# Mutating an antibody Fv against an oxidoreductase dimerisation domain

The target is a pyridine nucleotide-disulphide oxidoreductase dimerisation domain-containing protein from Pseudomonadota, possibly just one domain of it.

Target sequence: MFTNPPLARVGLSESEARRQGIAVRVAKLPMRNVLRTQATDKTGGFMKVVVAANTDRILGFTMIGSEAGEVMAVIQTAMLAELPHAKLRDAVIAHLTVAEGLGPLLAGVTAQTDLDAVASY

Starting Fv: VH: EVQLVESGGGLVQPGGSLRLSCAASGFTYSDDDMHWVRQAPGKGLEWVASIGLFSGRTYYADSVKGRFTISADTSKNTAYLQMNSLRAEDTAVYYCARDDIELPSDDYFAYWGQGTLVTVSS VL: DIQMTQSPSSLSASVGDRVTITCRASQSTSNGVAWYQQKPGKAPKLLIYSDSSLLSGVPSRFSGSRSGTDFTLTISSLQPEDFATYYCQQLFRSPDTFGQGTKVEIK

The predicted pose of the binder on its target:
């Protein structure tokens, strides 16, 4: 029997945000793209973030991967502080931590073209 | 092996009630969203209700709001649809469906049960 | 609500034909569309998510694309096992909306 990578989740899923009528931007980063996971050879999983398109607030976070709970705690703290995602994106998180992946993840939020959805909300 | 199994369908008179069950097995993670989708005979698919298994939040189509209640018991890996005040237009095959949290993009209905028939007639 | 208008409602084609099915959303969407296949007496199966991403195990003859509010499912070379009804679905905004379906019949 193989062990599965840990799952951590906080806030709204993408579909829940849509069902509440919230326009969202979504980004995803495979764990293999996080340098720490390569160093530890624990490359399974992903990070996914849901951001409100009109307020830039983080609405939710889902992670399957090494240290998922610890990375989620960073997101949860940012959500409590109502931090715009760009502030967390630009934070200097310690090199060679799994949480360092939050920078590239949040940078991906602007890659989604969501102009029509934002206009609708 | 991943499996969704619906049960509880049957024949009921207008104004009556039924409770549908959707038993899930074989899933690695227990906090995907669960959905009910119905299909009237010879017709297309219609979304009915959803529950976020992690959050407990519920969502309903306008056609069933106030009459149907979706719920889940995560200790039994089972979702339910309590259907009250049934009408003839509720006659359909009711499918349960589930997201796959591991899909790389948008939460789509990746897994479906085989459905249970509900017939509402006098 | 976002309506998904699917066309054609039915079509007949021969094995080997290229088949194209279109959905049009009543409003602009930022999120991808899913495509489902449903054979008679069976539950739907997810084929494509996010407009164009094939689910693992789906044959490469299936493809999806988007142009504005028009979404297309294409079967490049129709096989006997492809006769079915196909549905598009949007999850951009609640309520989740399916197209009316397109029945593909093999001649």
């Amino acid at each position: 029997m193989f062990t599965n990578p840990p799952l951590a989740r906080v806030g709204l899923s993408e579909s829940e945000a849509r069902r509440q009528g919230i326009a969202v931007r979504v980004a995803k980063l495979p764990m293999r793209n996080v340098l720490r996971t390569q160093a530890t050879d624990k490359t399974g999983g992903f990070m996914k973030v849901v951001v409100a398109a009109n307020t830039d607030r983080i609405l939710g976070f889902t992670m399957i991967g090494s240290e998922a709970g610890e990375v989620m705690a960073v997101i949860q703290t940012a959500m409590l502080a109502e931090l715009p995602h760009a502030k967390l994106r630009d934070a200097v998180i310690a090199h060679l931590t799994v949480a360092e992946g939050l920078g590239p993840l949040l940078a991906g939020v602007t890659a989604q073209t969501d102009l029509d959805a934002v206009a609708s909300y | 092996e991943v499996q969704l199994v619906e049960s509880g369908g049957g024949l009921v008179q207008p104004g009556g009630s039924l409770r549908l069950s959707c038993a899930a097995s074989g899933f690695t993670y227990s906090d995907d969203d669960m959905h009910w989708v119905r299909q009237a005979p010879g017709k297309g698919l219609e979304w009915v209700a959803s529950i976020g298994l992690f959050s407990g939040r519920t969502y309903y189509a306008d056609s069933v709001k106030g009459r149907f209640t979706i719920s889940a018991d995560t200790s039994k890996n089972t979702a339910y649809l309590q259907m009250n005040s049934l009408r003839a237009e509720d006659t359909a095959v009711y499918y349960c469906a589930r997201d796959d949290i591991e899909l790389p993009s948008d939460d789509y209905f990746a897994y479906w049960g085989q459905g249970t028939l509900v017939t509402v007639s006098s | 609500d976002i309506q998904m208008t699917q066309s054609p409602s039915s079509l007949s084609a021969s094995v080997g034909d290229r088949v194209t099915i279109t959905c049009r959303a009543s409003q602009s969407t930022s999120n991808g569309v899913a495509w489902y296949q449903q054979k008679p007496g069976k539950a739907p199966k997810l084929l494509i998510y996010s407009d164009s991403s094939l689910l693992s195990g789906v044959p490469s003859r299936f493809s999806g694309s988007r142009s504005g509010t028009d979404f297309t499912l294409t079967i490049s070379s129709l096989q006997p096992e492809d006769f079915a009804t196909y549905y598009c679905q949007q999850l951009f905004r609640s309520p989740d909306t399916f197209g009316q379906g397109t029945k593909v019949e093999i001649k």

The site spans a charged helix (E14, S15, E16, R18, R19), strands carrying L7, R9, K28, F46, K48 and I64, and nearby loops. Binder residues take H: for the heavy chain or L: for the light chain, and target residues have no prefix. Numbering is sequential along each chain.

Every structure and outcome here is a computational prediction, untested by experiment. Each mutant is built from and compared with the template, meaning the best design so far.

## H:S105H

H:S105, in CDR-H3, only grazes K28 and K48. What this mutation does, basically, is boost predicted binding, so it enters the template.

The histidine rests against E14 and hydrogen-bonds to it, probably helped by a longer reach than serine's. Nearby, H:I101 leaves T62 for F46 and I64 and gains a backbone hydrogen bond to K28.

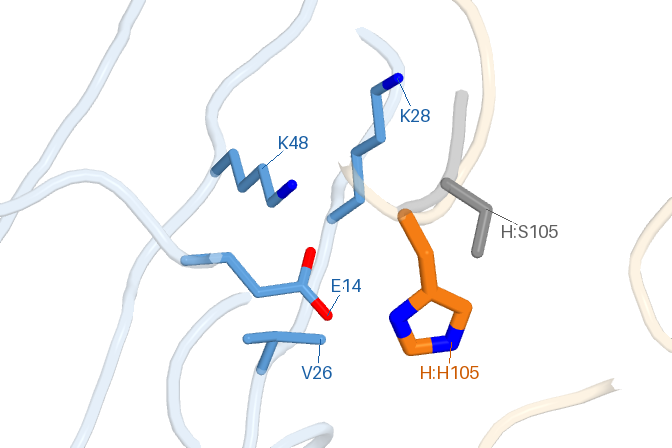
H:S105H near E14, K28 and K48, with the old side chain gray, the new one orange and target residues blue. The close-ups each come from a single predicted structure, whose polar contacts are dashed; only those that persist from model to model count as bonds in the text.

## H:D31W, H:D32S and H:Y59H

In CDR-H1, H:D31 touches L7 and bonds to R9 through its backbone, while H:D32 forms a salt bridge with R9. H:Y59, in CDR-H2, lies against E16 and R19 and hydrogen-bonds to Q20. The mutant is predicted to be the weaker binder, so the template stays.

Tryptophan reaches L7 and I64, but both bonds to R9 go, histidine keeps only R19, and H:Y29 loses its hold on P5 and L7. The lost polar contacts plausibly outweigh the new packing.

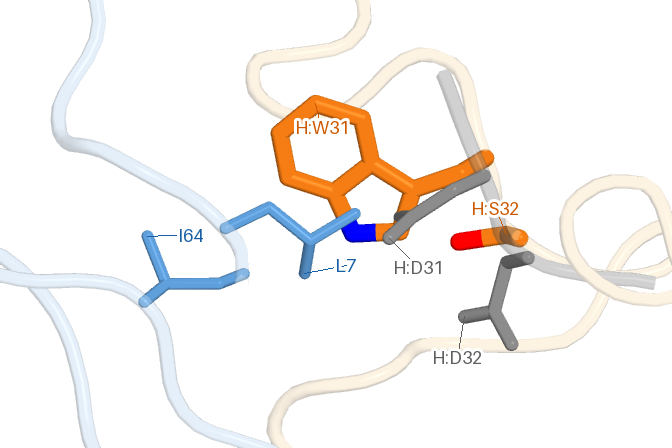
H:D31W and H:D32S beside L7 and I64, with the old binder overlaid on the new pose.

## H:S50L, H:F54Q and H:D107T

In CDR-H2, H:S50 touches R19 and H:F54 touches R9. H:D107, in CDR-H3, hydrogen-bonds to S15 and pairs with R18 and R19. With these mutations, the Fv is expected to bind far worse, and they are dropped.

Leucine meets S15 and R19 and glutamine stays with R9, but threonine makes no lasting contact. The pose shifts, and H:D106 loses its bonds to the E14 and S15 backbone. A loosened grip on the helix may be responsible, though no single mutation can be blamed.

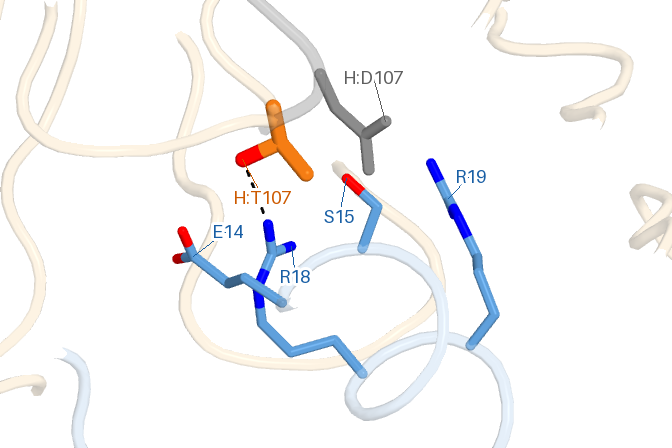
H:D107T with E14, S15, R18 and R19.

## H:S50F and H:P104N

H:S50 sits against R19, and H:P104 in CDR-H3 brushes E14, V26, K28 and K48. The pair is expected to leave binding about as is, and the template is unchanged.

Phenylalanine touches E16 instead. Asparagine takes up a backbone bond to K28 and contact with F46, just as H:I101 loses both, so this looks like an even trade.

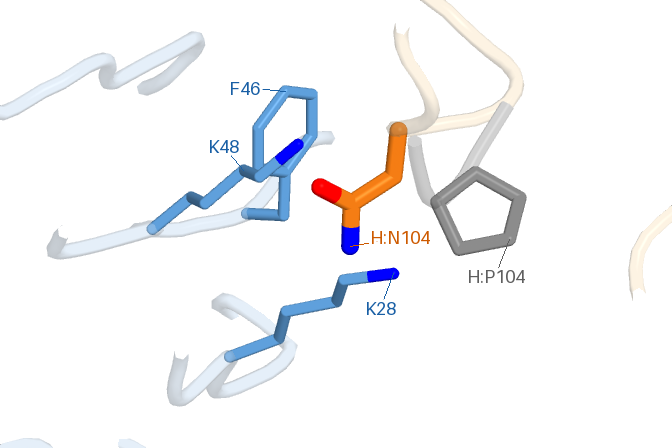
H:P104N with K28, F46 and K48, the old binder overlaid on the new pose.

## H:S55R, H:R57Y and L:S30Y

In CDR-H2, H:S55 hydrogen-bonds to E16 and H:R57 forms a salt bridge with it. L:S30, in CDR-L1, hydrogen-bonds to D116. According to the prediction, this set makes the Fv worse at holding the target, so it is discarded.

Each new side chain touches the old partner without bonding to it. Crowding carboxylates while removing their polar partners is a likely cost.

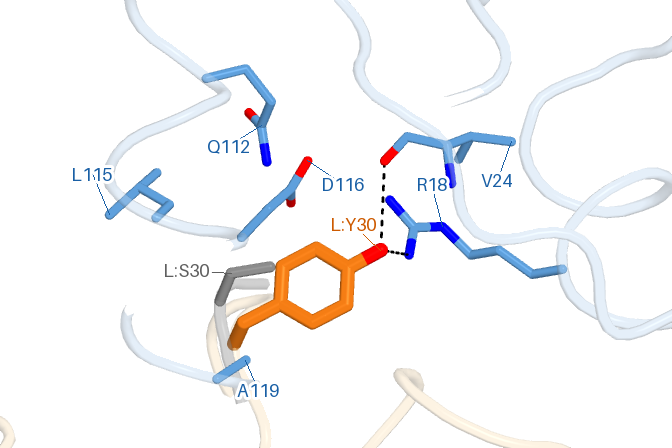
L:S30Y near R18, L115, D116 and A119.

## H:T28S, H:R57S and L:S94L

H:T28 in CDR-H1 touches N4, H:R57 pairs with E16, and L:S94 in CDR-L3 hydrogen-bonds to R19. Following these mutations, modelled binding is sharply reduced, and the template stands.

Neither serine holds a contact, and leucine lies against R19 but cannot hydrogen-bond through its side chain. H:Y29 also lets go of P5 and L7. The losses probably add up across the site.

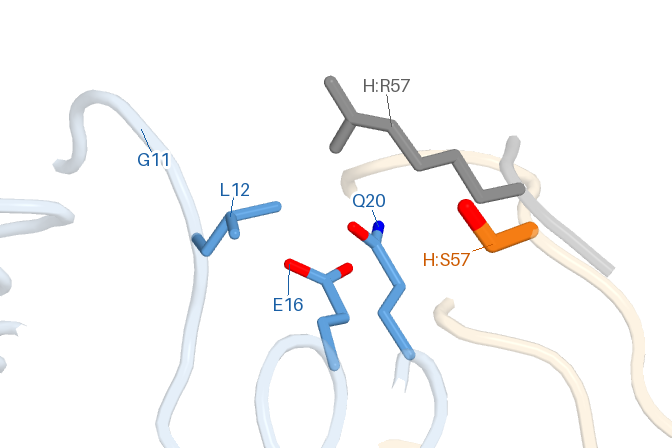
H:R57S with G11, L12, E16 and Q20.

## H:G52N and L:L91Q

H:G52, in CDR-H2, hardly reaches E16, while L:L91 in CDR-L3 makes a backbone hydrogen bond to R18. These mutations raise predicted binding, and both are carried forward.

Asparagine now nestles against E16, and glutamine keeps the R18 bond. Amides may suit this charged surface, but the contacts change little and don't show which mutation matters.

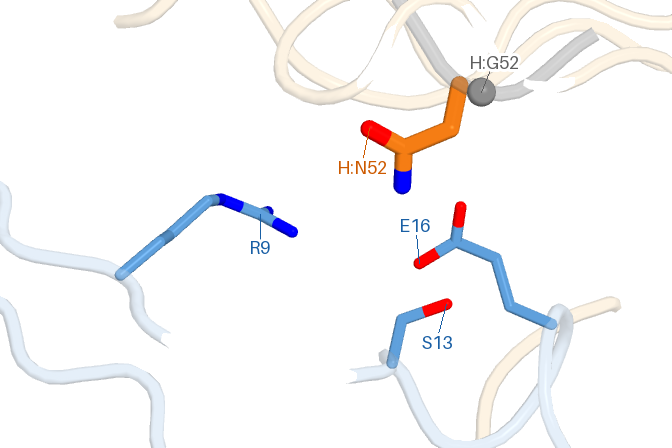
H:G52N with R9, S13 and E16.

## H:D31I, H:R57N and L:P95T

H:D31 touches L7, H:R57 has its salt bridge with E16, and L:P95 in CDR-L3 has no consistent contact. This mutant is the stronger binder in the model and becomes the template.

Isoleucine gives L7 a hydrophobic neighbour and makes a backbone bond to R9, although the H:D32 salt bridge goes. Asparagine hydrogen-bonds to E16, which neither tyrosine nor serine managed here, suggesting that a polar bond can serve without a charge. Threonine only skims R19, but L:Q91 and L:S94 gain contacts with it. The credit can't be divided.

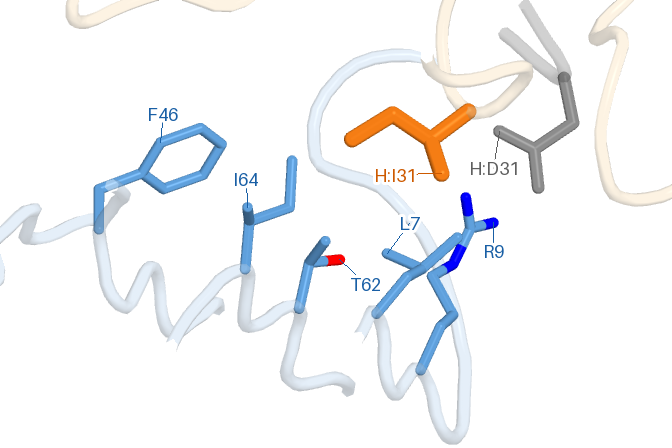
H:D31I among L7, R9, F46, T62 and I64, with the old binder overlaid on the new pose.

## H:I31Y

H:I31 lies against L7, with its backbone bonded to R9. With tyrosine here, the Fv should bind much worse according to the model, so isoleucine stays.

Tyrosine still touches L7, but the R9 bond disappears, as it did with tryptophan. A large ring probably pushes the backbone out of position.

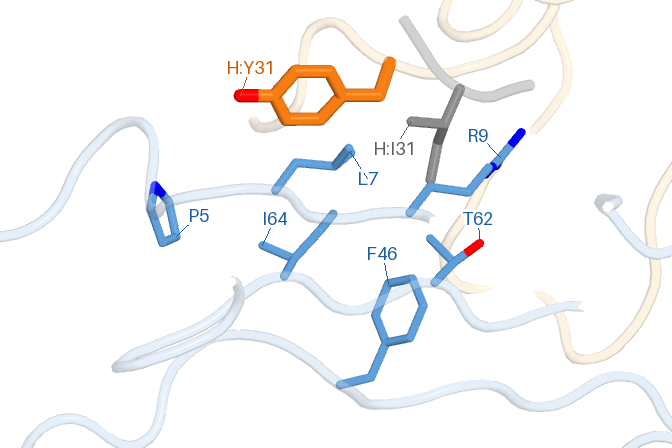
H:I31Y with P5, L7, R9, F46 and I64.

## H:E102F

H:E102, in CDR-H3, binds K28 through its backbone. The mutation is expected to leave binding roughly unchanged and is not adopted.

The bond survives, and the ring adds contact with F46 to no evident benefit. The main chain seems to do the work here.

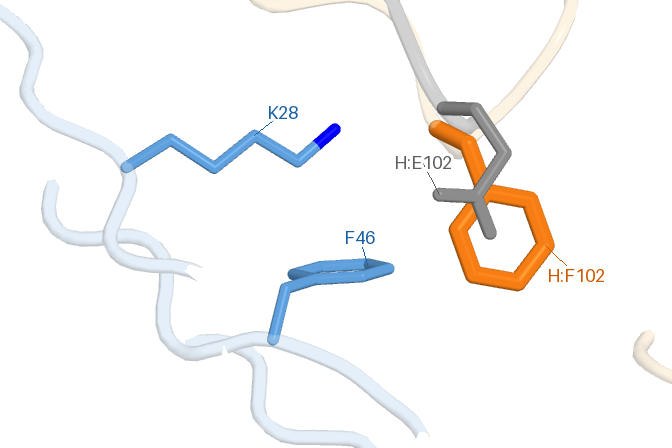
H:E102F beside K28 and F46.

## H:S30N, H:D107L and L:R93G

H:S30 in CDR-H1 makes no stable contact, H:D107 bonds to S15 and R19, and L:R93 in CDR-L3 grazes R18, R19 and G21. The prediction has this mutant no better or worse at holding the target, so the template remains.

Asparagine and glycine contribute little contact, while leucine lies along S15, R18 and R19. Its packing may replace the aspartate's bonds, whereas the earlier threonine supplied neither.

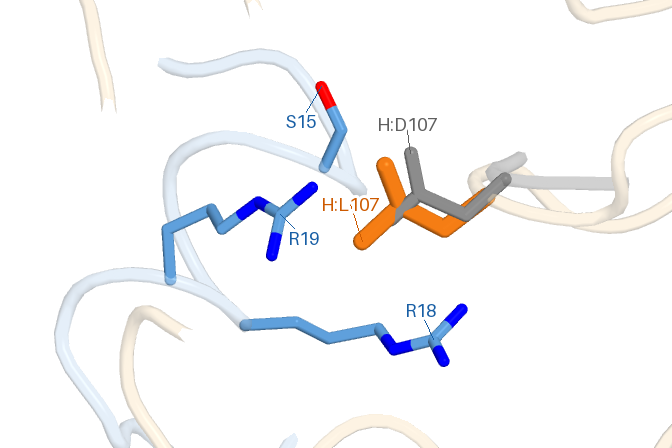
H:D107L with S15, R18 and R19.

## H:Y29L and L:R93Q

H:Y29, in CDR-H1, covers L7 and I64 and hydrogen-bonds to the P5 backbone. L:R93 is only in glancing contact. After these mutations, computed binding is reduced, and neither is kept.

Leucine scarcely reaches L7 and has no hydroxyl for P5, and H:T28 loses N4. Glutamine remains peripheral, like the glycine before it, so losing the tyrosine is the likelier cause.

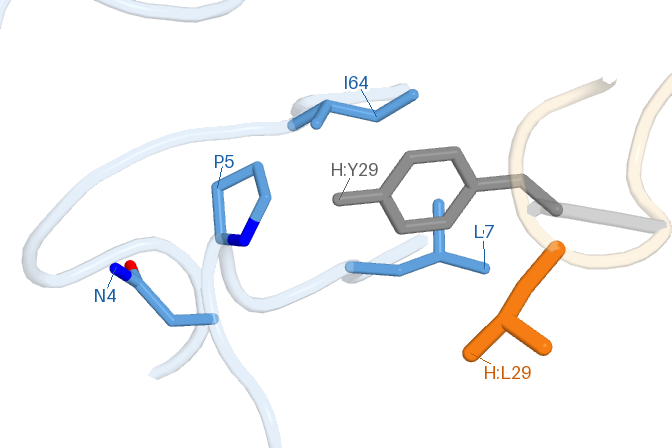
H:Y29L with N4, P5, L7 and I64.

## L:F92Y

L:F92, in CDR-L3, has no persistent target contact. Adding the hydroxyl basically leaves predicted binding as it was, and the template keeps phenylalanine.

Tyrosine doesn't engage the target either, which probably explains the result, though L:N31 picks up contact with R18.

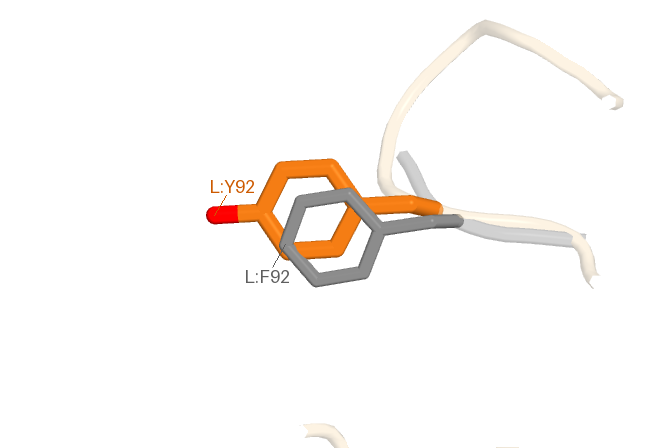
Close-up of L:F92Y, with no target residue near enough to draw.

## H:D106V and L:N31D

H:D106, in CDR-H3, hydrogen-bonds to the backbone of E14 and S15 and pairs with K48, despite sitting near E14's negative charge. L:N31, in CDR-L1, brushes R18, L115 and D116. The mutant is predicted to be by far the weaker binder and is rejected.

Valine only grazes K48, and the H:I101–K28 and H:D107–R19 bonds also go. The new L:D31 salt bridge with R18 evidently can't compensate. H:D106 probably anchors the loop, since a carboxylate suits the exposed backbone NH groups at the start of a helix.

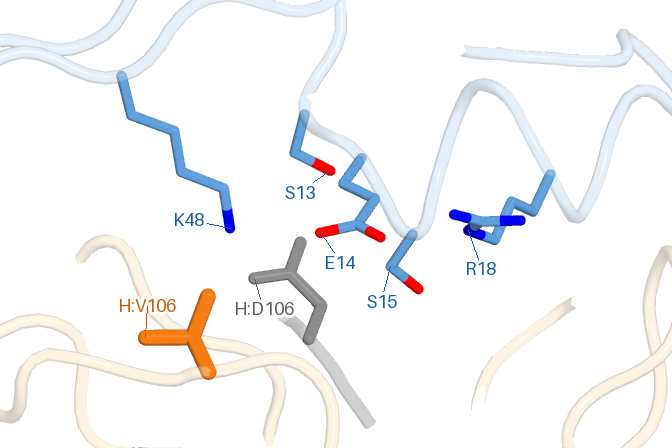
H:D106V with S13, E14, S15, R18 and K48.

## The resulting design

The best design carries H:D31I, H:G52N, H:R57N, H:S105H, L:L91Q and L:P95T. Its interface is modelled with confidence, and its predicted binding is far better than at the start.

Final Fv: VH: EVQLVESGGGLVQPGGSLRLSCAASGFTYSIDDMHWVRQAPGKGLEWVASINLFSGNTYYADSVKGRFTISADTSKNTAYLQMNSLRAEDTAVYYCARDDIELPHDDYFAYWGQGTLVTVSS VL: DIQMTQSPSSLSASVGDRVTITCRASQSTSNGVAWYQQKPGKAPKLLIYSDSSLLSGVPSRFSGSRSGTDFTLTISSLQPEDFATYYCQQQFRSTDTFGQGTKVEIK

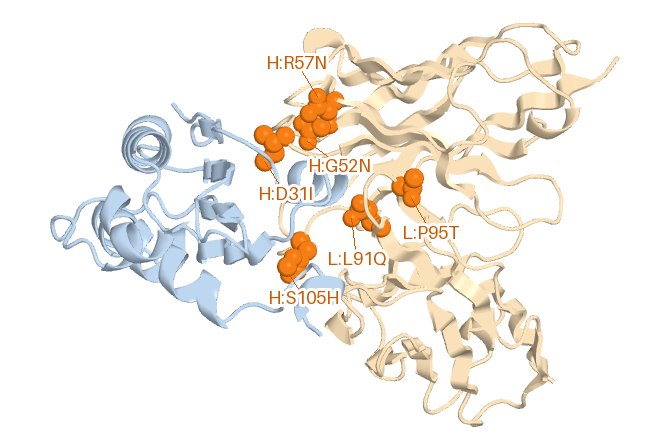
The final complex, with the target pale blue, the binder pale orange and side chains that differ from the start as orange spheres.

## What this target wants

Along the helix, the predictions favor polar partners: histidine at H:105 for E14, aspartate at H:106 for the helix backbone and K48, and hydrogen-bonding side chains at H:55 and H:57 for E16. R19 pairs with L:D96 and H:D107, though leucine appears tolerated at H:107.

On the strands, they favor tyrosine at H:29 over L7 and I64, with a compact hydrophobic residue such as isoleucine at H:31. CDR-H3 holds K28 through its backbone, so the side chain at H:102 seems less critical.

They disfavor large aromatics at H:31, losing the polar bonds to E16, and stripping the carboxylate from H:106. Only the first has support from a single mutation; the others are inferred from combined mutants.